The starting design is an antibody Fv set against 2-amino-4-hydroxy-6-hydroxymethyldihydropteridine pyrophosphokinase from Bacteroidota.

Target: MDTHRCLLCMGSNSDGDLHLRHAREALTDAFPGIHFGMLMITDAVGSTYRSPFYNQLAVFSTDLPPEYIHRRCKKIEREEGRSREDKRTGIVKLDIDLLKYDRRILKKEDMKRDYILEGIKGM

Starting design: VH: EVQLVQSGAEVKKPGSSVKVSCKASGYTFTKYIMHWVRQAPGQGLEWIGEIDPKDGFTKYNQKFKDRATLTVDKSTSTAYMELSSLRSEDTAVYYCARSESWVLLKPQDVWGQGTLVTVSS VL: DIQMTQSPSSVSASVGDRVTITCKASQSVEILLAWYQQKPGKSPKLLIYKADTLESGVPSRFSDSGSGTDFTLTISSLQPEDFATYFCQQSFSYPLTFGGGTKVEIK

A model of the two together, with the target as the first chain:
């Protein structure tokens, strides 16, 4: 059974300290041994969402495929209260993206961003 | 100065095992991935696998998965590659090489001097 | 496994010549391609990574172009110290794989 190394990023632009703390708890339950990087504060990408974003990287190992990880992350987002109304006002309570699965880059634009690359160095 | 210094050449009989060491210095051992690559005489380069010294996570080329074992000793900043059930076609120079974290895009930037392993009857 | 095919397998050239070496991947490796130089009896030395980023201390006469499946290493004006074997390597997918090498030798 092969084990895979995974990189994810979680972000919030509304009560980010609270929502990222809840996310860390949920992700730890879902992926034992997950390791979180330092909290990062950035401007939102584009004009749709409010600034600033609180962001945090995490790394973990799993034997699960990317689609299972994606579904788990979406479940955590929903449990944190992500809603259609929030989207209309530019609010993201929690966004969790799988950036990398082994050497596969799943979010190419994110992997080019300076704050992602700098955050990786701190891991 | 970043350095990877490997153990000396070995002559082995078919069916035996070899364990090559790679001592790292001049950098934080647990911040970089250690790779093992071999080169048979007159041939190209073949990746054997990698190990993350931070937590011992490994990836192997499937060709070697049943015969190769990668380990580290964090206290001595030393990586090891053991290859079992040796055959004459395993005669090669074995290199250790480091890369940045598995999430970064930079590949093997520092290589050891190589260890010749000769397998003959 | 992603197969890396280099061409030519060897090239004879004179000091001052422009040398190009190609590397073709059996499937896209995006920009995760590196070039190494290896001299006889020595370990490989990283020249270029991410398809276009020169390693620190490598002369600017070395350059790379390409993405996806087709990559080219160029030495714009060959120097005596450049006679060596050159390898490409993809790091997109496990296992990591190398091209067969291109030997650049004196004419």
């Amino acid at each position: 059974m092969d084990t895979h190394r995974c990189l994810l990023c979680m972000g919030s632009n509304s009560d980010g300290d609270l929502h990222l703390r809840h996310a860390r708890e949920a992700l730890t339950d879902a992926f034992p041994g997950i390791h979180f990087g330092m909290l990062m504060i950035t401007d939102a990408v584009g004009s749709t969402y409010r600034s600033p974003f609180y962001n945090q990287l995490a790394v973990f190992s799993t034997d699960l495929p990317p689609e299972y990880i994606h579904r788990r992350c979406k479940k955590i987002e929903r449990e944190e209260g992500r809603s259609r109304e929030d989207k209309r006002t530019g609010i993201v309570k929690l966004d969790i993206d799988l950036l990398k699965y082994d050497r596969r880059i799943l979010k190419k634009e994110d992997m080019k961003r300076d704050y992602i690359l700098e955050g990786i160095k701190g891991m | 100065e970043v350095q990877l210094v490997q153990s000396g050449a070995e002559v082995k009989k078919p069916g035996s095992s070899v364990k090559v060491s790679c001592k790292a210095s001049g950098y934080t051992f647990t911040k970089y991935i250690m790779h093992w690559v071999r080169q048979a005489p007159g041939q190209g380069l073949e990746w054997i696998g990698e190990i993350d010294p931070k937590d011992g996570f490994t990836k192997y080329n499937q060709k070697f998965k049943d015969r190769a074992t990668l380990t580290v000793d964090k206290s001595t900043s030393t990586a090891y590659m053991e290859l079992s059930s040796l055959r004459s076609e395993d005669t090669a120079v074995y290199y250790c090489a480091r890369s940045e974290s598995w999430v970064l895009l930079k590949p093997q930037d520092v290589w050891g001097q190589g260890t010749l392993v000769t397998v003959s009857s | 496994d992603i197969q890396m095919t280099q061409s030519p397998s060897s090239v004879s050239a004179s000091v001052g010549d422009r040398v190009t070496i190609t590397c073709k991947a059996s499937q896209s490796v995006e920009i995760l391609l590196a070039w190494y130089q290896q001299k006889p009896g020595k370990s490989p030395k990283l020249l270029i990574y991410k398809a276009d980023t020169l390693e620190s201390g490598v002369p600017s006469r070395f350059s790379d172009s390409g993405s996806g499946t087709d990559f080219t290493l160029t030495i714009s004006s060959l120097q005596p110290e450049d006679f060596a074997t050159y390898f490409c390597q993809q790091s997109f997918s496990y296992p990591l794989t190398f091209g067969g090498g291109t030997k650049v030798e004196i004419k």

Numbering runs sequentially along each chain, without an antibody scheme. Every structure and outcome here comes from computation, with no assay behind it.

Heavy CDR-H2 lies along the target's N-terminal stretch, around Thr3 and Arg5. In CDR-H3, heavy Trp102, Val103 and Leu104 cover a patch that includes target Leu7, Val59 and Ile120. Light CDR-L3 meets the target loop carrying Asp102 and Arg103, while CDR-L1 reaches target Lys108. Each variant is compared with the baseline, the best design so far.

## Light Glu30 to Leu

Light Glu30, in CDR-L1, rests against target Lys108 and forms a salt bridge with it. Does a swap to Leu tighten or loosen the modelled complex?

It loosens it. No reliable pose emerges, but Leu cannot pair with lysine's charge, which may explain the loss.

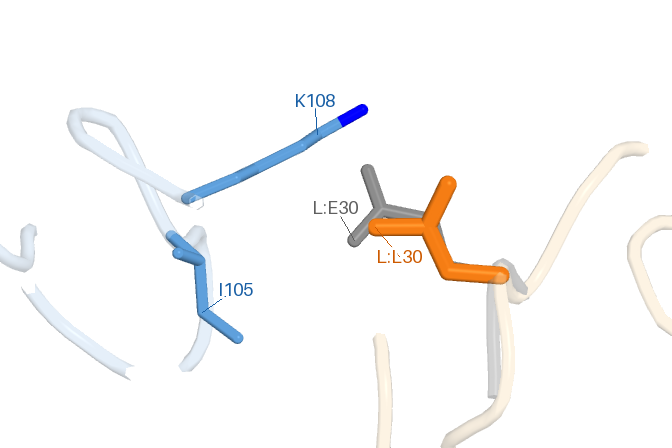
Light Glu30 (gray) to Leu (orange), laid onto the earlier pose, with target Ile105 and Lys108 in blue. The close-ups each come from a single predicted structure, whose polar contacts are dashed; some don't hold up in repeat predictions, and the text doesn't count them.

## Heavy Val103 to Gln

Heavy Val103 touches target Leu7 and Ile120, and its backbone hydrogen-bonds to target Lys100. With Gln here, is predicted binding more or less avid?

More avid, it seems, and this becomes the baseline. Gln keeps the same contacts. Elsewhere, light Tyr94 gains a hydrogen bond to target Arg103, while heavy Trp102 and light Glu30 lose packing against target Lys100 and Lys108, respectively. These shifts offer no clear explanation.

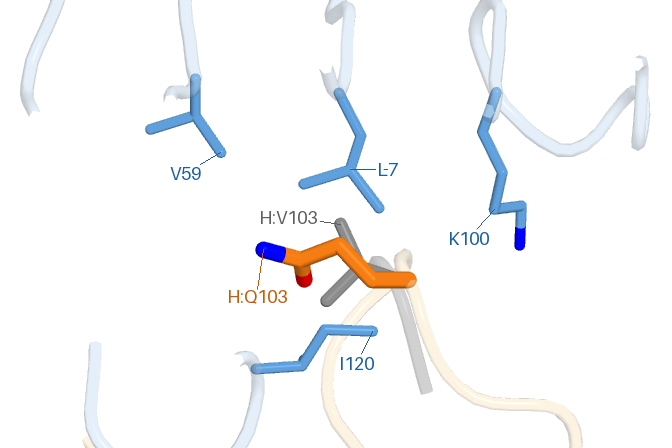
Heavy Val103 to Gln, with target Leu7, Val59, Lys100 and Ile120.

## Light Tyr94 to Phe

Light Tyr94, in CDR-L3, lies against target Asp102 and Arg103, hydrogen-bonding to the latter. How would you describe the impact of Phe on predicted binding?

Negative, most likely. The pose is uncertain, but Phe lacks only the hydroxyl, suggesting that this group matters.

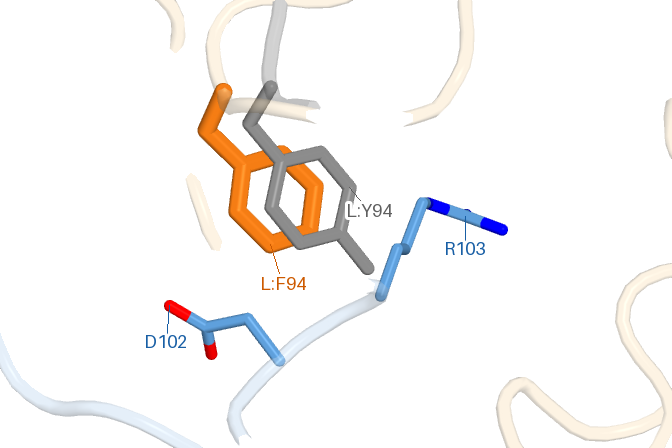
Light Tyr94 to Phe, with target Asp102 and Arg103.

## Light Ser93 to Asp

Light Ser93, also in CDR-L3, has no consistent contact with the target. Asp in its place: keep or toss?

Keep; predicted binding improves, and Asp93 joins heavy Gln103 in the baseline. It forms a salt bridge with target Arg104, so charge pairing probably supplies the gain.

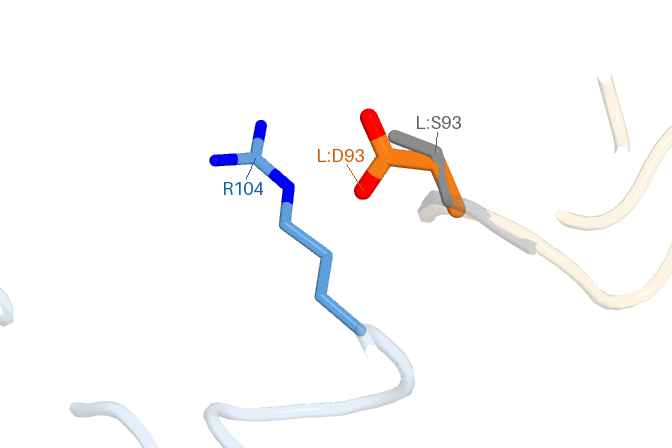
Light Ser93 to Asp, with target Arg104.

## Heavy Lys59 to Thr

Heavy Lys59, in CDR-H2, forms salt bridges with target Asp2 and Asp102 and hydrogen-bonds to the backbone of target Thr3. Does Thr tighten or loosen the modelled complex?

It loosens it greatly, leaving no dependable pose. Short, neutral Thr presumably lacks both the reach and the charge for those partners.

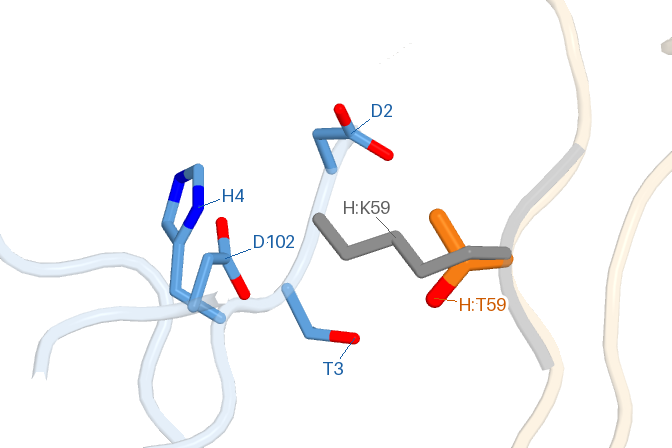
Heavy Lys59 to Thr, laid onto the earlier pose, with target Asp2, Thr3 and Asp102.

## Heavy Phe57 to Asp

Heavy Phe57, in CDR-H2, leans on target Thr3 and Arg5. After a swap to Asp, should we expect more or less avid binding?

Far less avid, by prediction, and the new contacts are unclear. An acid near arginine sounds attractive, but it probably cannot replace the ring's broad packing surface.

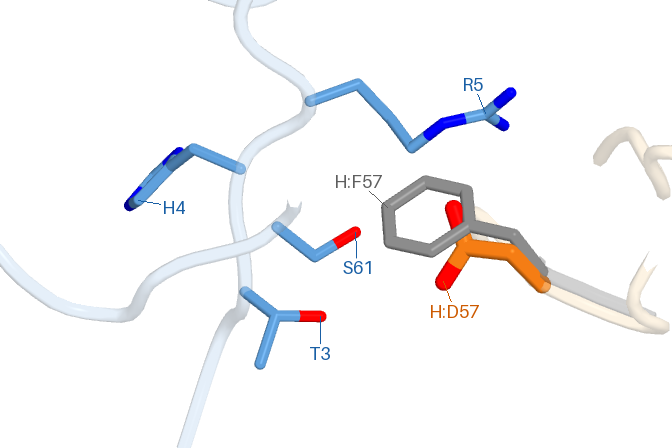
Heavy Phe57 to Asp, laid onto the earlier pose, with target Thr3, His4 and Arg5.

## Light Tyr94 to Lys

In the current baseline, light Tyr94 rests on target Asp102 and Arg103. What impact does Lys have on computed binding?

A strongly negative one, most likely. Without a settled pose, we can only infer that losing the ring and placing a positive charge near Arg103 both hurt.

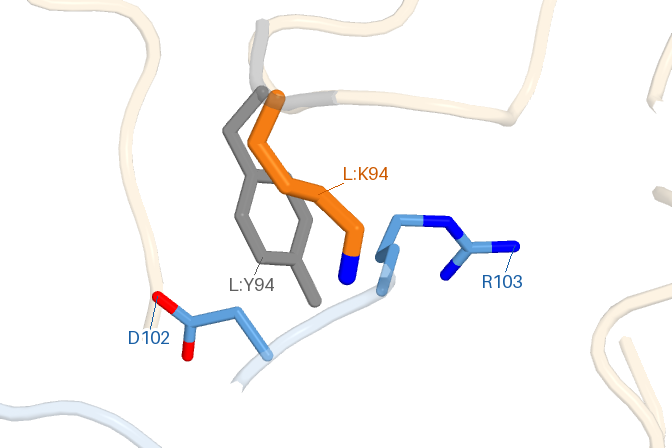
Light Tyr94 to Lys, laid onto the earlier pose, with target Asp102 and Arg103.

## Light Leu96 to Tyr

Light Leu96, in CDR-L3, sits against target Arg103. Do we keep or toss a swap to Tyr?

Toss; predicted binding worsens sharply. The binder cannot be placed reliably, and the larger ring may simply crowd this spot.

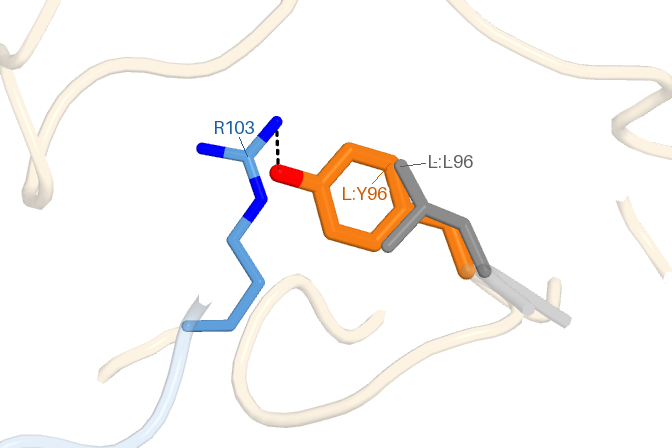
Light Leu96 to Tyr, with target Arg103.

## Heavy Asp52 to Ser

Heavy Asp52, in CDR-H2, makes a salt bridge with target Arg5. In the model, does Ser tighten or loosen the complex?

It loosens it. Ser only grazes Arg5, and the missing charge pair is the likely cost.

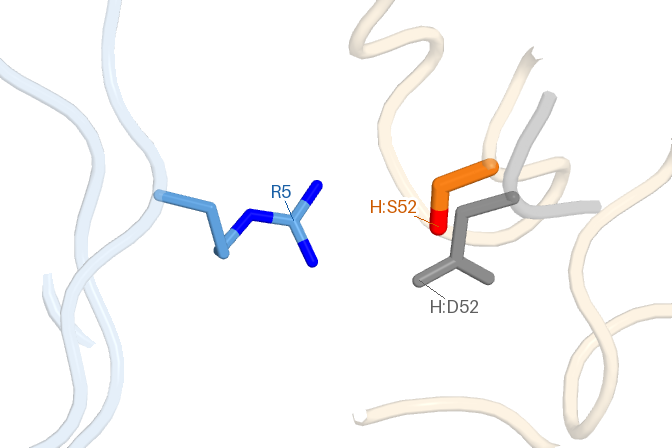
Heavy Asp52 to Ser, with target Arg5.

## Heavy Phe57 to Gln

Return to heavy Phe57, lying against target Thr3 and Arg5. Does Gln make the modelled binding more or less avid?

Much less avid, it seems, with no trustworthy pose. Gln is neutral, so charge alone is unlikely to explain the Asp result; both swaps remove the ring.

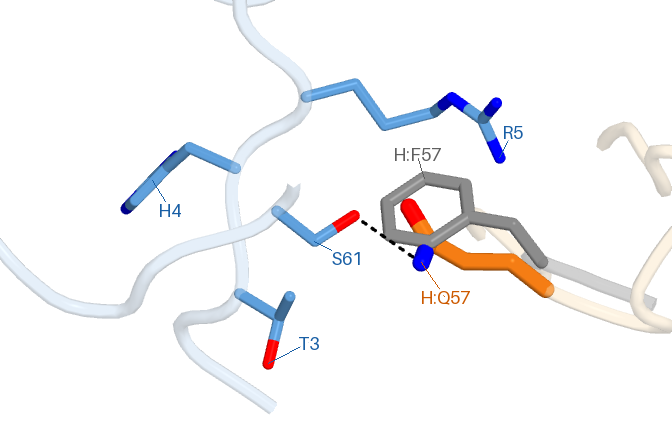
Heavy Phe57 to Gln, with target Thr3, His4 and Arg5.

## Heavy Phe57 to Glu

Glu puts a longer acid than Asp where heavy Phe57 meets target Thr3 and Arg5. How would you describe its impact on predicted binding?

Strongly negative, and again the pose is unresolved. Three polar replacements fare alike, pointing to a need for aromatic or hydrophobic packing.

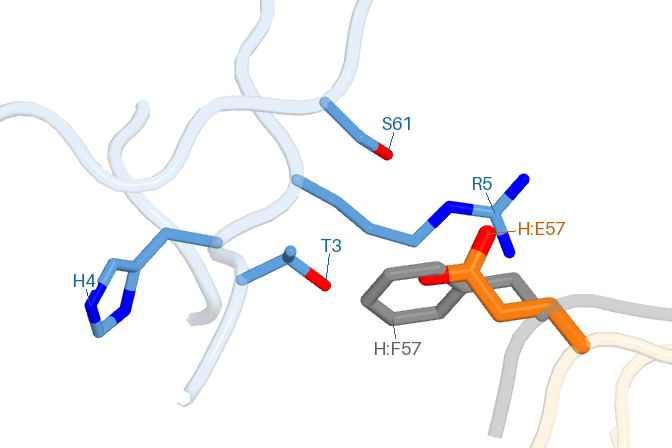
Heavy Phe57 to Glu, with target Thr3, His4 and Arg5.

## Light Tyr94 to Ala

Ala removes the ring that light Tyr94 sets against target Asp102 and Arg103. Keep or toss?

Toss; computed binding worsens. Ala makes no lasting contact, and light Leu96 also loses its packing against Arg103. Both Ala and Phe cost less than Lys, consistent with an added penalty for positive charge.

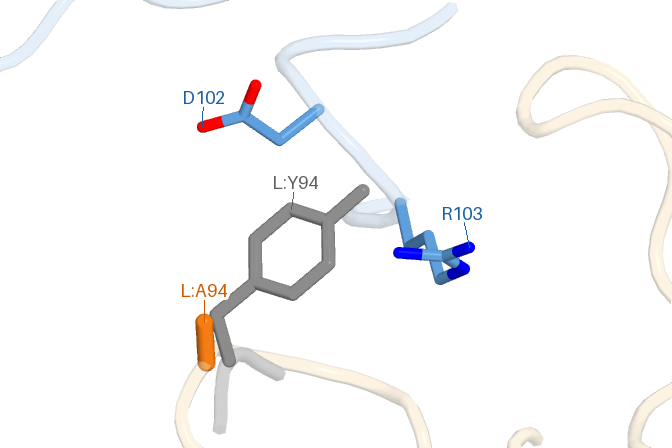
Light Tyr94 to Ala, with target Asp102 and Arg103.

## Heavy Asp55 to Gln

Heavy Asp55, in CDR-H2, only brushes target Arg5. Does Gln tighten or loosen the computed complex?

It loosens it greatly, and no clear pose results. So faint a contact does not explain this; Asp may support the loop's shape or attract Arg5 from a distance.

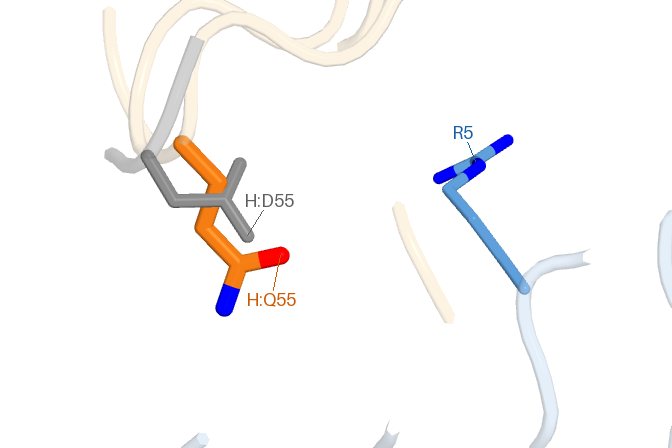
Heavy Asp55 to Gln, with target Arg5.

## Light Phe92 to Asn

Light Phe92, in CDR-L3, makes only glancing contact with target Arg103 and Arg104. With Asn, is predicted binding more or less avid?

Far more avid, it seems, and Asn92 enters the baseline. It nestles against target Arg104, makes a backbone-to-backbone hydrogen bond with it, and hydrogen-bonds to the backbone of target Ile105. A small polar residue probably suits this exposed backbone better than a ring.

Elsewhere, heavy Trp102 gains packing against target Arg103, and heavy Leu104 a backbone hydrogen bond to target Lys100. Heavy Lys54 loses its hydrogen bond to target Met123, light Glu30 its salt bridge to target Lys108, and light Leu96 its packing against target Arg103.

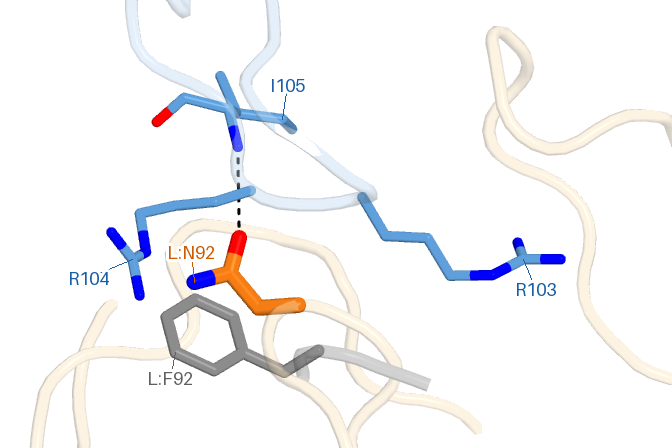
Light Phe92 to Asn, with target Arg103, Arg104 and Ile105.

## Heavy Ser101 to Tyr

Heavy Ser101, in CDR-H3, has no stable target contact. What is the impact of Tyr on modelled binding?

Strongly negative, most likely. Tyr finds no steady partner either, and heavy Asp52 loses packing against target Arg5. The contacts explain little, though the bulk may disturb neighboring loops.

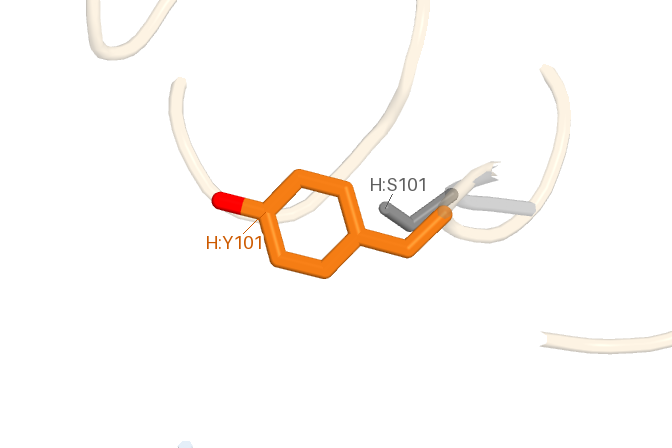
Heavy Ser101 to Tyr, with no target residue near enough to draw.

## Heavy Ser99 to Trp

Heavy Ser99, in CDR-H3, just reaches target Arg103. Trp here: keep or toss?

Toss; expected binding is far worse. The pose is uncertain, but Trp may fill space that Arg103 needs.

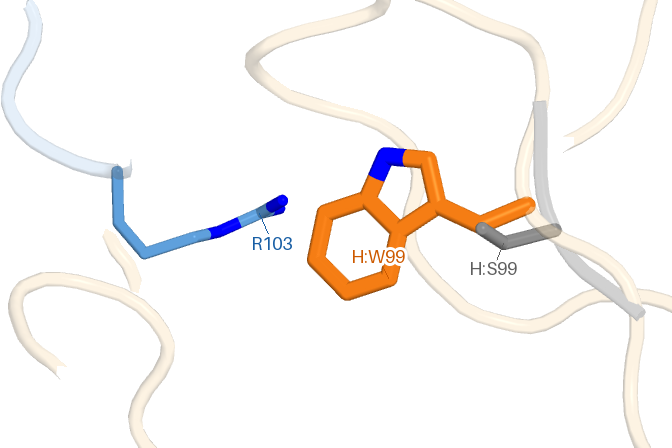
Heavy Ser99 to Trp, with target Arg103.

## Heavy Lys59 to Asn

Heavy Lys59 now pairs with target Asp102 and hydrogen-bonds to the backbone of target Thr3. Does Asn tighten or loosen the modelled complex?

It loosens it greatly, with no reliable placement. Like Thr, Asn can hydrogen-bond, so the missing length and charge are the likely cause.

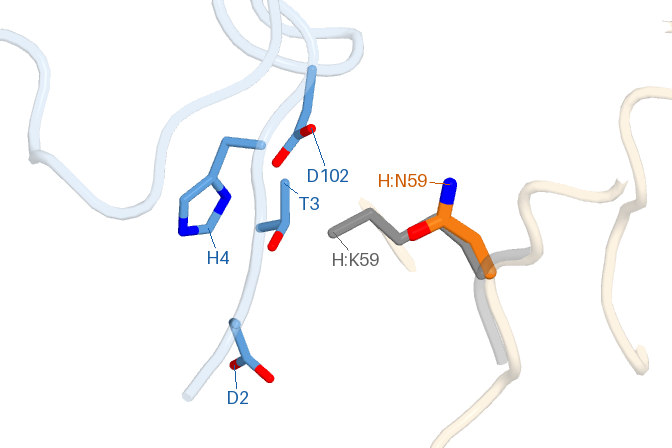
Heavy Lys59 to Asn, with target Asp2, Thr3 and Asp102.

## What this target wants

The best design carries heavy Val103 to Gln, light Ser93 to Asp and light Phe92 to Asn. It has a confidently modelled interface and is predicted to bind far better than the start.

Its sequence: VH: EVQLVQSGAEVKKPGSSVKVSCKASGYTFTKYIMHWVRQAPGQGLEWIGEIDPKDGFTKYNQKFKDRATLTVDKSTSTAYMELSSLRSEDTAVYYCARSESWQLLKPQDVWGQGTLVTVSS VL: DIQMTQSPSSVSASVGDRVTITCKASQSVEILLAWYQQKPGKSPKLLIYKADTLESGVPSRFSDSGSGTDFTLTISSLQPEDFATYFCQQSNDYPLTFGGGTKVEIK

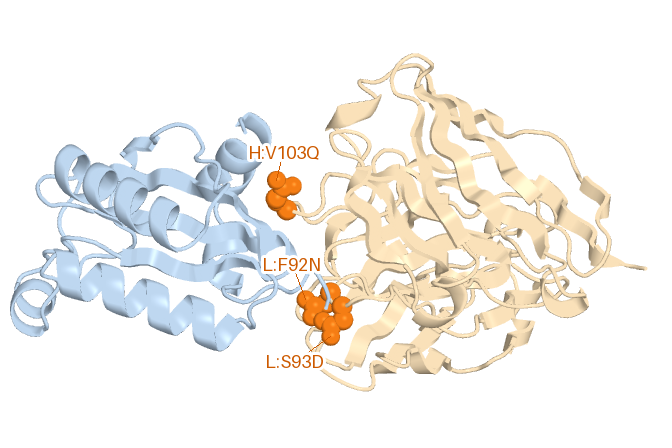
The whole final complex, target pale blue and binder pale orange, with side chains that differ from the start as orange spheres.

The predictions favor matched charges: heavy Glu50 with target Arg103, heavy Asp52 with target Arg5, light Asp93 with target Arg104, and the long, positive heavy Lys59 with target Asp102. They also favor rings at heavy Phe57 and light Tyr94, hydroxyl included, and a small polar Asn at light 92 to meet the target's backbone.

Heavy Trp102 spreads over target Leu7, Val59 and their neighbors, and it joins heavy Gln103 and Leu104 in backbone bonds to target Lys100. Gln is preferred to Val at heavy 103, while the roles of heavy Glu50, Trp102 and Leu104 rest on modelled contacts alone.

The predictions argue against polar replacements at heavy 57, shorter neutral residues at heavy 59, positive charge at light 94, giving up heavy Asp52 or Asp55, and bulky rings at heavy 99, heavy 101 or light 96.